The target is a nuclear transport factor 2 family protein from Actinomycetes.

Target sequence: MNPNAPAPAASARMAEIHQLYHLQSHLIDGGRAAEWAATFTADGSFTSPTYPAPVTGTAALTAFAERFAAGCAADGVVRRHVVSNVALTGDDGAGTVRVEAYLQIVATPAGGTPHTERFTTLTDRLVHDGSGWRIAARVVRRDGTPAGPQA

Starting binder sequence: DYRIFVVEINGRRIAVVVKRDENGRLRFTFYIRLDNGRISRRERRSIERAARRVARALAARSGSSSRYEVRFEYYDPFDDQ

Folding the sequences together gives this model.
Amino acid sequence: MNPNAPAPAASARMAEIHQLYHLQSHLIDGGRAAEWAATFTADGSFTSPTYPAPVTGTAALTAFAERFAAGCAADGVVRRHVVSNVALTGDDGAGTVRVEAYLQIVATPAGGTPHTERFTTLTDRLVHDGSGWRIAARVVRRDGTPAGPQA
Amino acid sequence: DYRIFVVEINGRRIAVVVKRDENGRLRFTFYIRLDNGRISRRERRSIERAARRVARALAARSGSSSRYEVRFEYYDPFDDQ
């Protein structure tokens, strides 16, 4: 008797979702911008309530990751996307799930020590396309977000 | 299949992303950080003028001195999550 959901199917799905999140961080941190964008669906989006507009679609997502790499180079800082606390929090029964996670950006300036530059939460809508899970919509919320000028 | 160079313009470290578009044309995108969210019109013009000279030199080294595009992206580092 197992009061939890059938363990093998649930375990396999969570392993695939964890792999997606682990790989995604390595892709953007390694400058693999197009591959990072491909972890989203073709019309997938990345939004934050504090930013003026979402980043939508493969071309815009690729440019976002390129800008991240460019910023790291200009700043002389190594940045890492550290994802944790990945939890399945919703399932519509039709191939779409909701995942929540924490994401820190850990920054290490050249010659310096690592520090947490940002701590954020992710609320993601994932879809399965038969070959794997992809992010259709990501909402990011940054802890301690000040009311500041928007660029 | 892109490359990043860092150049100094007006005391600023500016990254330039170099890639080829779908037609094989070089594209140079200069990423200019907005410290405190602002940059004056005069400084913007000065940076863009210098950046275009950098792009010309890089294109010449690549044999593409007459077929390239220059773009400018102004960003706030705290908006890049």
């Amino acid at each position: 008797m197992n009061p939890n959901a059938p363990a093998p199917a649930a375990s396999a799905r969570m392993a695939e979702i964890h792999q997606l999140y682990h790989l995604q961080s390595h892709l953007i941190d390694g400058g693999r911008a197009a591959e990072w964008a491909a972890t989203f669906t073709a019309d997938g989006s990345f939004t934050s309530p504090t930013y003026p507009a979402p980043v939508t679609g493969t071309a815009a997502l690729t440019a976002f990751a390129e800008r991240f790499a460019a910023g790291c180079a200009a700043d002389g800082v190594v940045r890492r996307h550290v994802v944790s606390n990945v939890a399945l929090t919703g399932d519509d029964g039709a191939g779409t799930v909701r995942v929540e996670a924490y994401l820190q950006i850990v920054a290490t300036p050249a010659g310096g020590t690592p520090h947490t530059e940002r701590f954020t939460t992710l609320t993601d809508r994932l879809v399965h396309d038969g070959s794997g899970w992809r992010i259709a919509a990501r909402v990011v919320r940054r802890d301690g977000t000040p009311a500041g000028p928007q660029a | 299949d892109y490359r990043i160079f860092v150049v100094e313009i007006n005391g600023r470290r500016i990254a330039v992303v170099v890639k080829r578009d779908e037609n094989g044309r070089l594209r140079f995108t200069f990423y200019i950080r907005l410290d405190n969210g602002r940059i004056s019109r005069r400084e913007r013009r000065s940076i863009e003028r210098a950046a275009r000279r950098v792009a010309r030199a890089l294109a010449a080294r690549s044999g593409s001195s007459s077929r390239y595009e220059v773009r400018f992206e102004y960003y706030d580092p705290f908006d890049d999550q």

All structures and binding outcomes described here come from computational prediction, not from measurement.

In silico, V17A should lower affinity for the target. Val17, on the binder's second strand, only grazes the target's helical Glu66 and Ala70, and alanine keeps no stable contact. Binder Asp80 gains a salt bridge to target Arg118, but binder Tyr2 and Val6 lose target Gly31 and Ala74, respectively, suggesting that the valine helps seat its neighbors. The starting design remains the baseline.

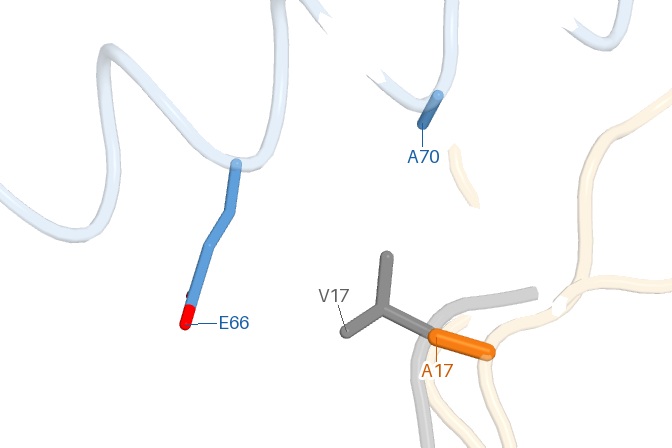
V17A is shown near target Glu66 and Ala70, with the old side chain gray, the new one orange and target residues blue. Dashes in these pictures mark polar contacts in a single prediction; only those that persist from model to model count as bonds in the text.

Under K19H+D79I, predicted affinity moves sharply downward. On the binder's second strand, Lys19 lies against target Glu66 and forms a salt bridge with it, whereas the mostly neutral histidine offers only a hydrogen bond. In the binder's tail, Ile79 keeps the aspartate's contact with target Tyr51 and adds Pro52. The lost charge pair is a plausible cause, but the mutations are not separated.

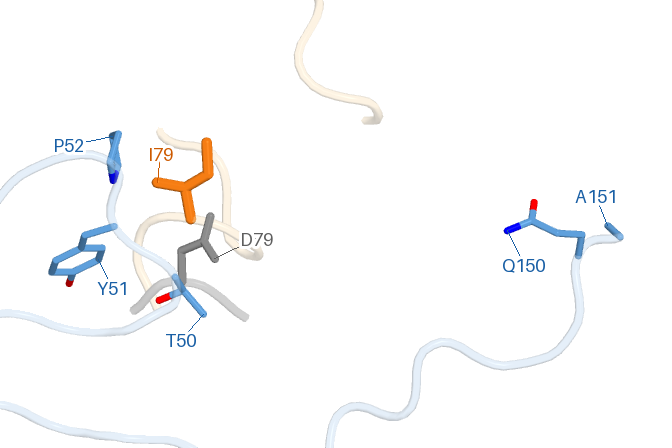
D79I is shown with target Thr50, Tyr51, Pro52, Gln150 and Ala151.

Y2V is predicted to hurt binding severely. Tyr2, in the binder's N-terminal loop, hydrogen-bonds to the backbone of target Gly31 and rests against Gly31 and Glu66. Valine, short and without a hydroxyl, makes none of these contacts, so reach and hydrogen bonding both probably matter here.

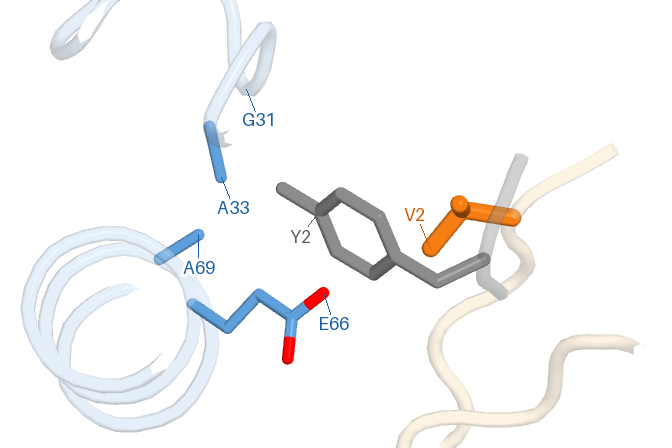
Y2V is shown with target Gly31, Ala33, Glu66 and Ala69.

Modelled engagement of the target by the K19R+Y75D variant wanes markedly. Binder Arg19 retains the salt bridge to target Glu66 but not the lysine's packing. On the binder's fourth strand, Tyr75 lies against target Arg67, which aspartate scarcely reaches despite its complementary charge. The binder shifts position, and its tail loses backbone hydrogen bonds to target Arg118 and Tyr51. Either mutation could be responsible.

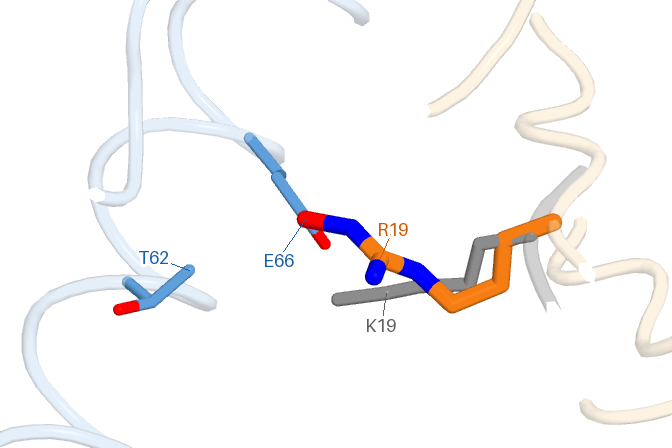
K19R is shown with target Thr62 and Glu66.

In the E69D+F78D variant, the predicted interaction with the target is strengthened. Position 69, on the binder's fourth strand, has no lasting target contact with either side chain. In the tail, Phe78 hydrogen-bonds through its backbone to target Tyr51 and Arg142. Asp78 bonds instead to Arg118 and Arg142 and adds a salt bridge to Arg118. An acid suits this basic patch and is the likelier source of the gain, although neither mutation is tested alone. This design becomes the baseline, and both mutations are carried forward.

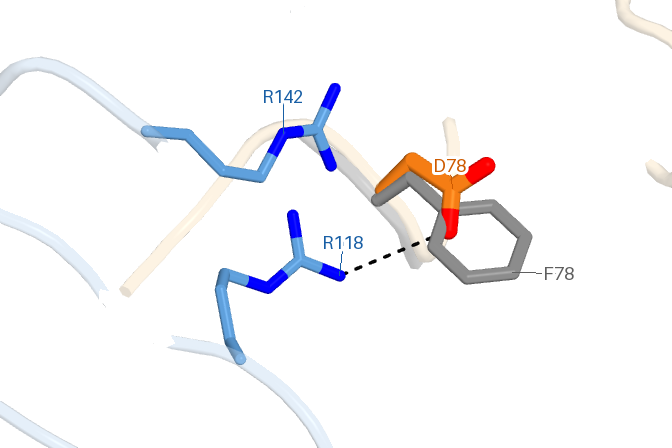
F78D is shown with target Arg118 and Arg142.

In silico, R13I+A15Y should lower affinity greatly. Both positions lie on the binder's second strand, where Arg13 hydrogen-bonds to the backbone of target Ala73 and Ala74, and Ala15 sits against target Ala70. The variant yields no reliable bound structure. Isolated effects are unknown, but isoleucine cannot supply those hydrogen bonds, and tyrosine may crowd the helix.

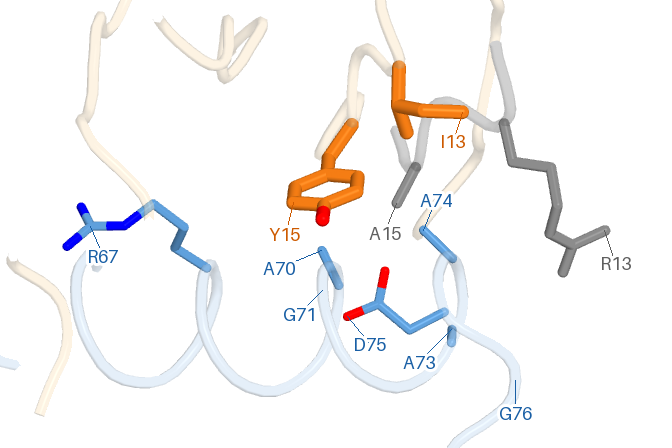
R13I+A15Y is shown with target Arg67, Ala70, Gly71, Ala73, Ala74, Asp75 and Gly76.

Under K19Y, computed affinity falls steeply. The uncharged ring replaces the lysine's salt bridge and packing at target Glu66 with no persistent contact. Binder Val6 and Arg13 also lose their packing against target Ala74, and binder Asp78 its backbone bond to target Arg118. This single mutation suggests that Lys19 steadies the wider interface.

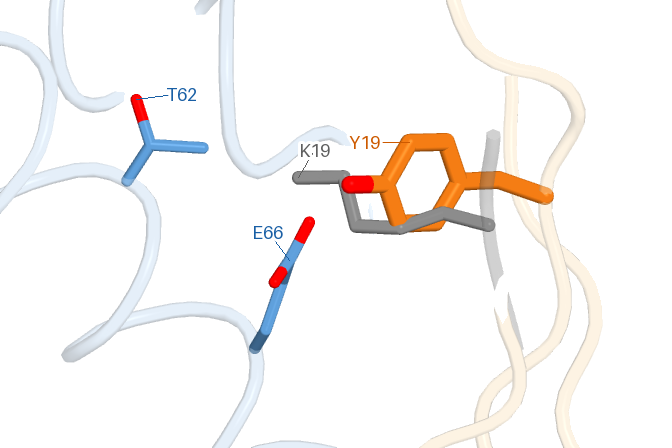
K19Y is shown with target Thr62 and Glu66.

Y31M hurts predicted binding. Tyr31, on the binder's third strand, covers target Arg67 and Ala70, while methionine keeps only Arg67. Binder Arg13 also stops resting against target Ala74. A flexible chain may fit this helix face less well than a flat ring.

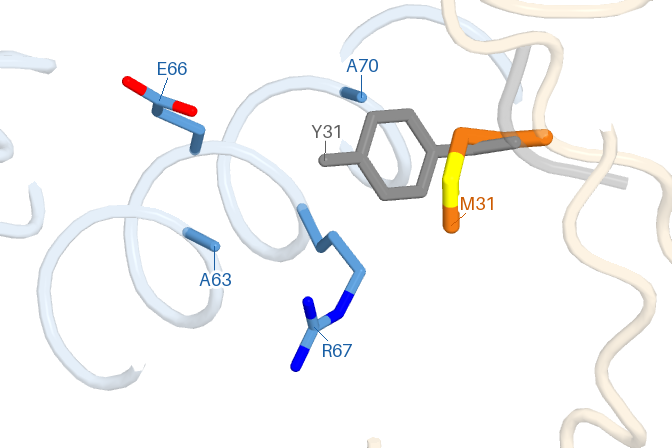
Y31M is shown with target Ala63, Glu66, Arg67 and Ala70.

Engagement by the A15V variant is expected to wane drastically. Binder Ala15 sits directly against target Ala70, and with valine the complex can no longer be modelled with confidence. The gap between strand and helix appears too narrow for a branched side chain, which could also account for the result with R13I+A15Y.

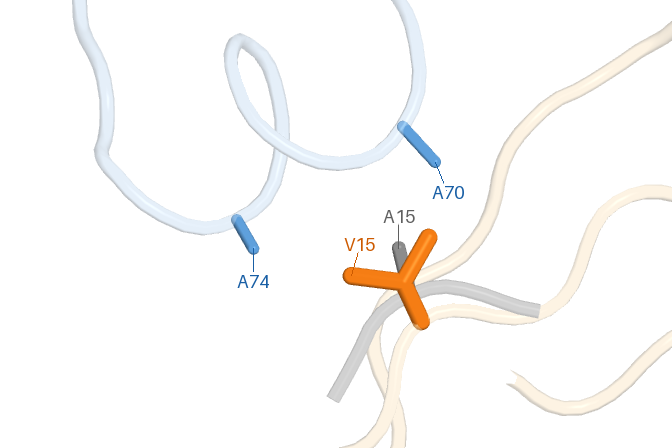
A15V is shown with target Ala70 and Ala74.

In the Y2H+A15Y variant, the computed interaction is greatly weakened. In the baseline, binder Tyr2 hydrogen-bonds to target Gly31 and nestles among Gly31, Ala33 and Glu66, while binder Ala15 meets target Ala70. The variant has no dependable placement on the target. Histidine may fall short of the tyrosine's reach, but added bulk at position 15 could suffice as an explanation.

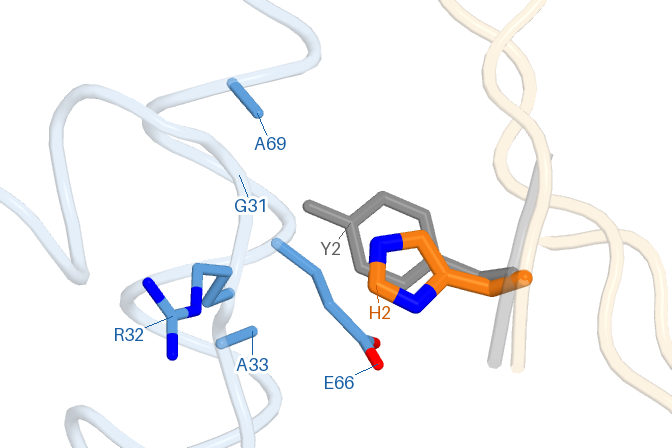
Y2H is shown with target Gly31, Arg32, Ala33, Glu66 and Ala69, with the variant laid onto the baseline's pose.

In silico, Y31F should lower affinity. Phenylalanine contacts target Arg67 and Ala70 just as the binder's tyrosine does, so the contacts do not explain the loss. Together with Y31M, the result hints that the hydroxyl contributes.

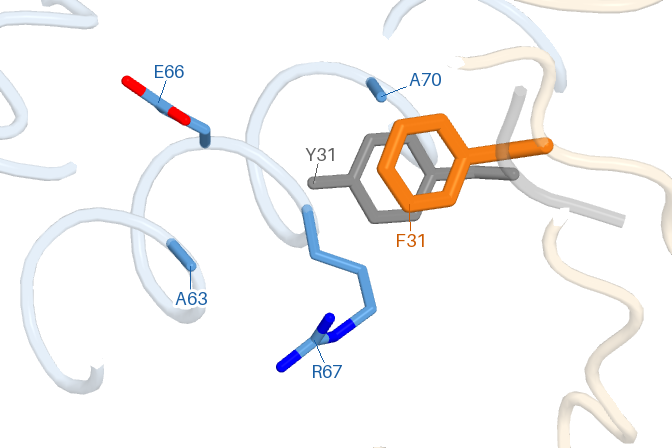
Y31F is shown with target Ala63, Glu66, Arg67 and Ala70.

Under K19R+V54L, predicted affinity drops substantially. Binder Arg19 again forms the salt bridge to target Glu66 without the lysine's packing. Position 54, in the binder's helix, makes no sustained target contact as valine or leucine. An indirect effect of the leucine remains possible, but the losses in both arginine designs suggest that positive charge alone is insufficient.

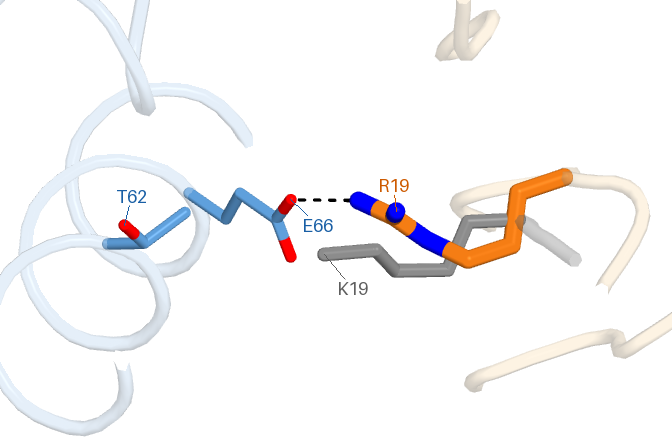
K19R is shown with target Thr62 and Glu66.

K19G is computed to hurt binding badly. Removing the side chain abolishes both the salt bridge and the packing at target Glu66, and binder Asp78 loses its backbone bond to target Arg142. Since both glycine and tyrosine fare poorly, the lysine's own contacts, more than its size, seem to matter.

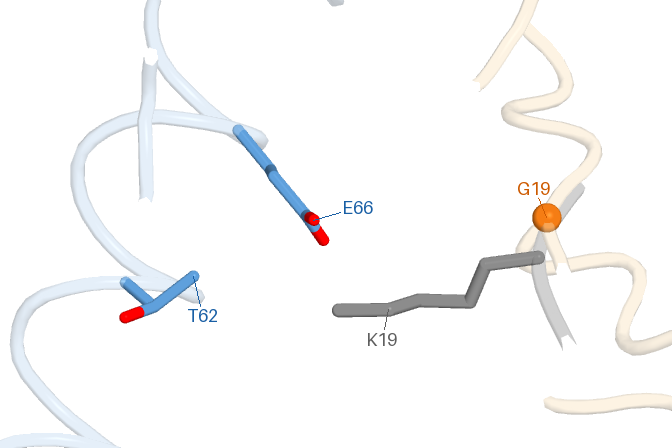
K19G is shown with target Thr62 and Glu66.

Predicted engagement by the I4H variant wanes sharply. Ile4, on the binder's first strand, lies against target Ala69, whereas histidine merely brushes Ala73. Binder Tyr2 loses contact with target Glu66, and binder Asp78 its backbone bond to target Arg118. A polar ring is probably a poor match for this alanine-rich surface.

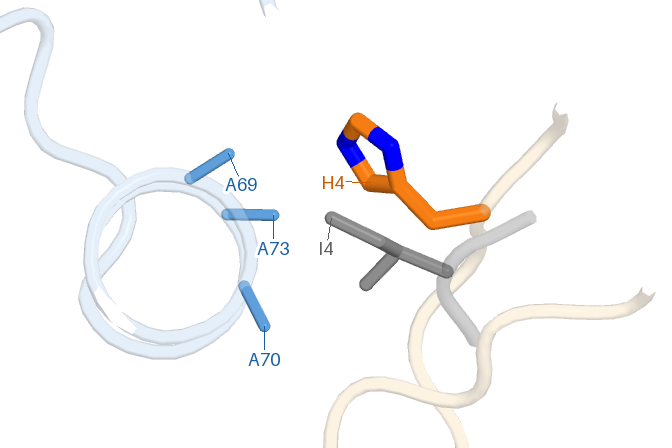
I4H is shown with target Ala69, Ala70 and Ala73.

In the V17Y variant, the modelled interaction is severely weakened. Unlike the lightly touching valine, binder Tyr17 hydrogen-bonds to target Glu66 and presses against it, and binder Ile4 gains contact with target Ala73. However, binder Tyr2 loses Glu66, and binder Val6 and Arg13 lose their packing against target Ala74. The large ring seems to make its contacts at its neighbors' expense.

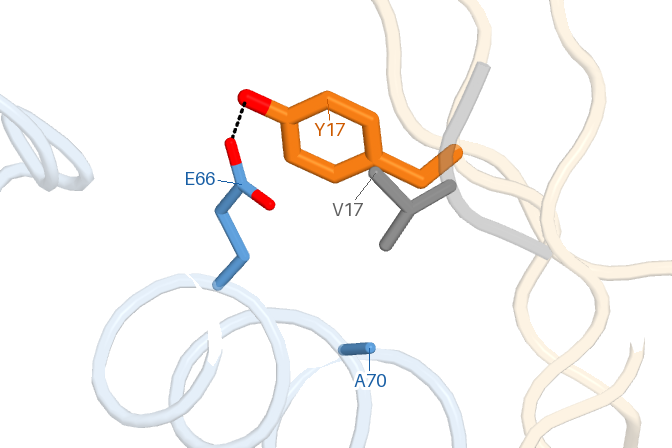
V17Y is shown with target Glu66 and Ala70.

In silico, A15G should raise affinity. The binder's alanine sits against target Ala70, whereas glycine only skims Ala70 and Ala74, and binder Val17 now settles against target Glu66. Removing the methyl group may let the strand approach the helix more closely, consistent with the losses seen with valine and tyrosine here. A15G is retained.

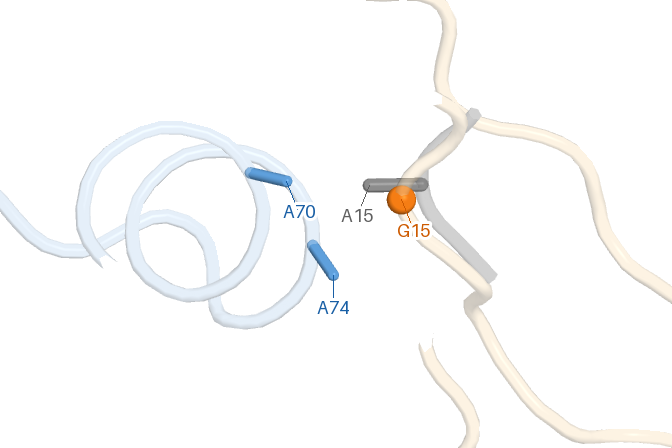
A15G is shown with target Ala70 and Ala74.

The best design overall is A15G+E69D+F78D, which has a confidently modelled interface and is predicted to bind better than the starting design.

Final binder sequence: DYRIFVVEINGRRIGVVVKRDENGRLRFTFYIRLDNGRISRRERRSIERAARRVARALAARSGSSSRYDVRFEYYDPDDDQ

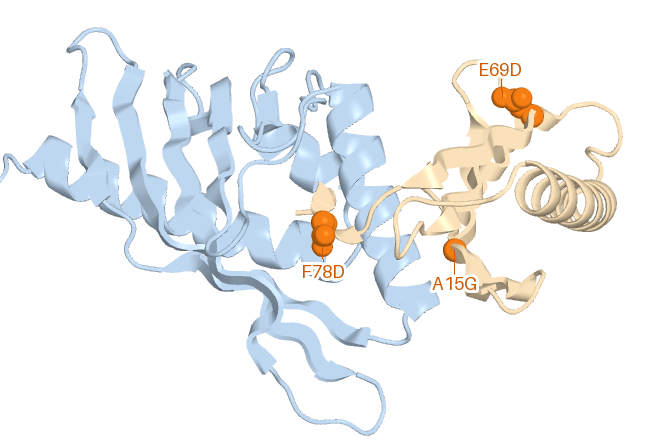
The final complex is shown with the target pale blue, the binder pale orange and side chains that differ from the start as orange spheres.

The predictions favor a binder sheet lying close against the target helix that spans Glu66 to Asp75. On the binder, they favor tyrosine at position 2 to reach the target's Gly31 backbone, lysine at 19 to both touch and pair with target Glu66, and tyrosine at 31 against target Arg67. The helix's alanine-rich face is best matched by nonpolar isoleucine at binder position 4, glycine at 15 and a medium-sized valine at 17. An acidic residue at binder position 78 appears to suit target Arg118 and Arg142, though it is tested only alongside E69D.

Binder Arg13, bonded to the target's Ala73 and Ala74 backbone, and binder Tyr75, against target Arg67, also seem worth keeping, on the evidence of double mutants only. The salt bridges from binder Arg33 to target Asp75 and from binder Asp80 to target Arg67 persist but are untested. The predictions disfavor bulk at binder position 15, a short side chain at 2, a polar ring at 4, any of the tested replacements at 17, 19 and 31, and new contacts that displace established ones.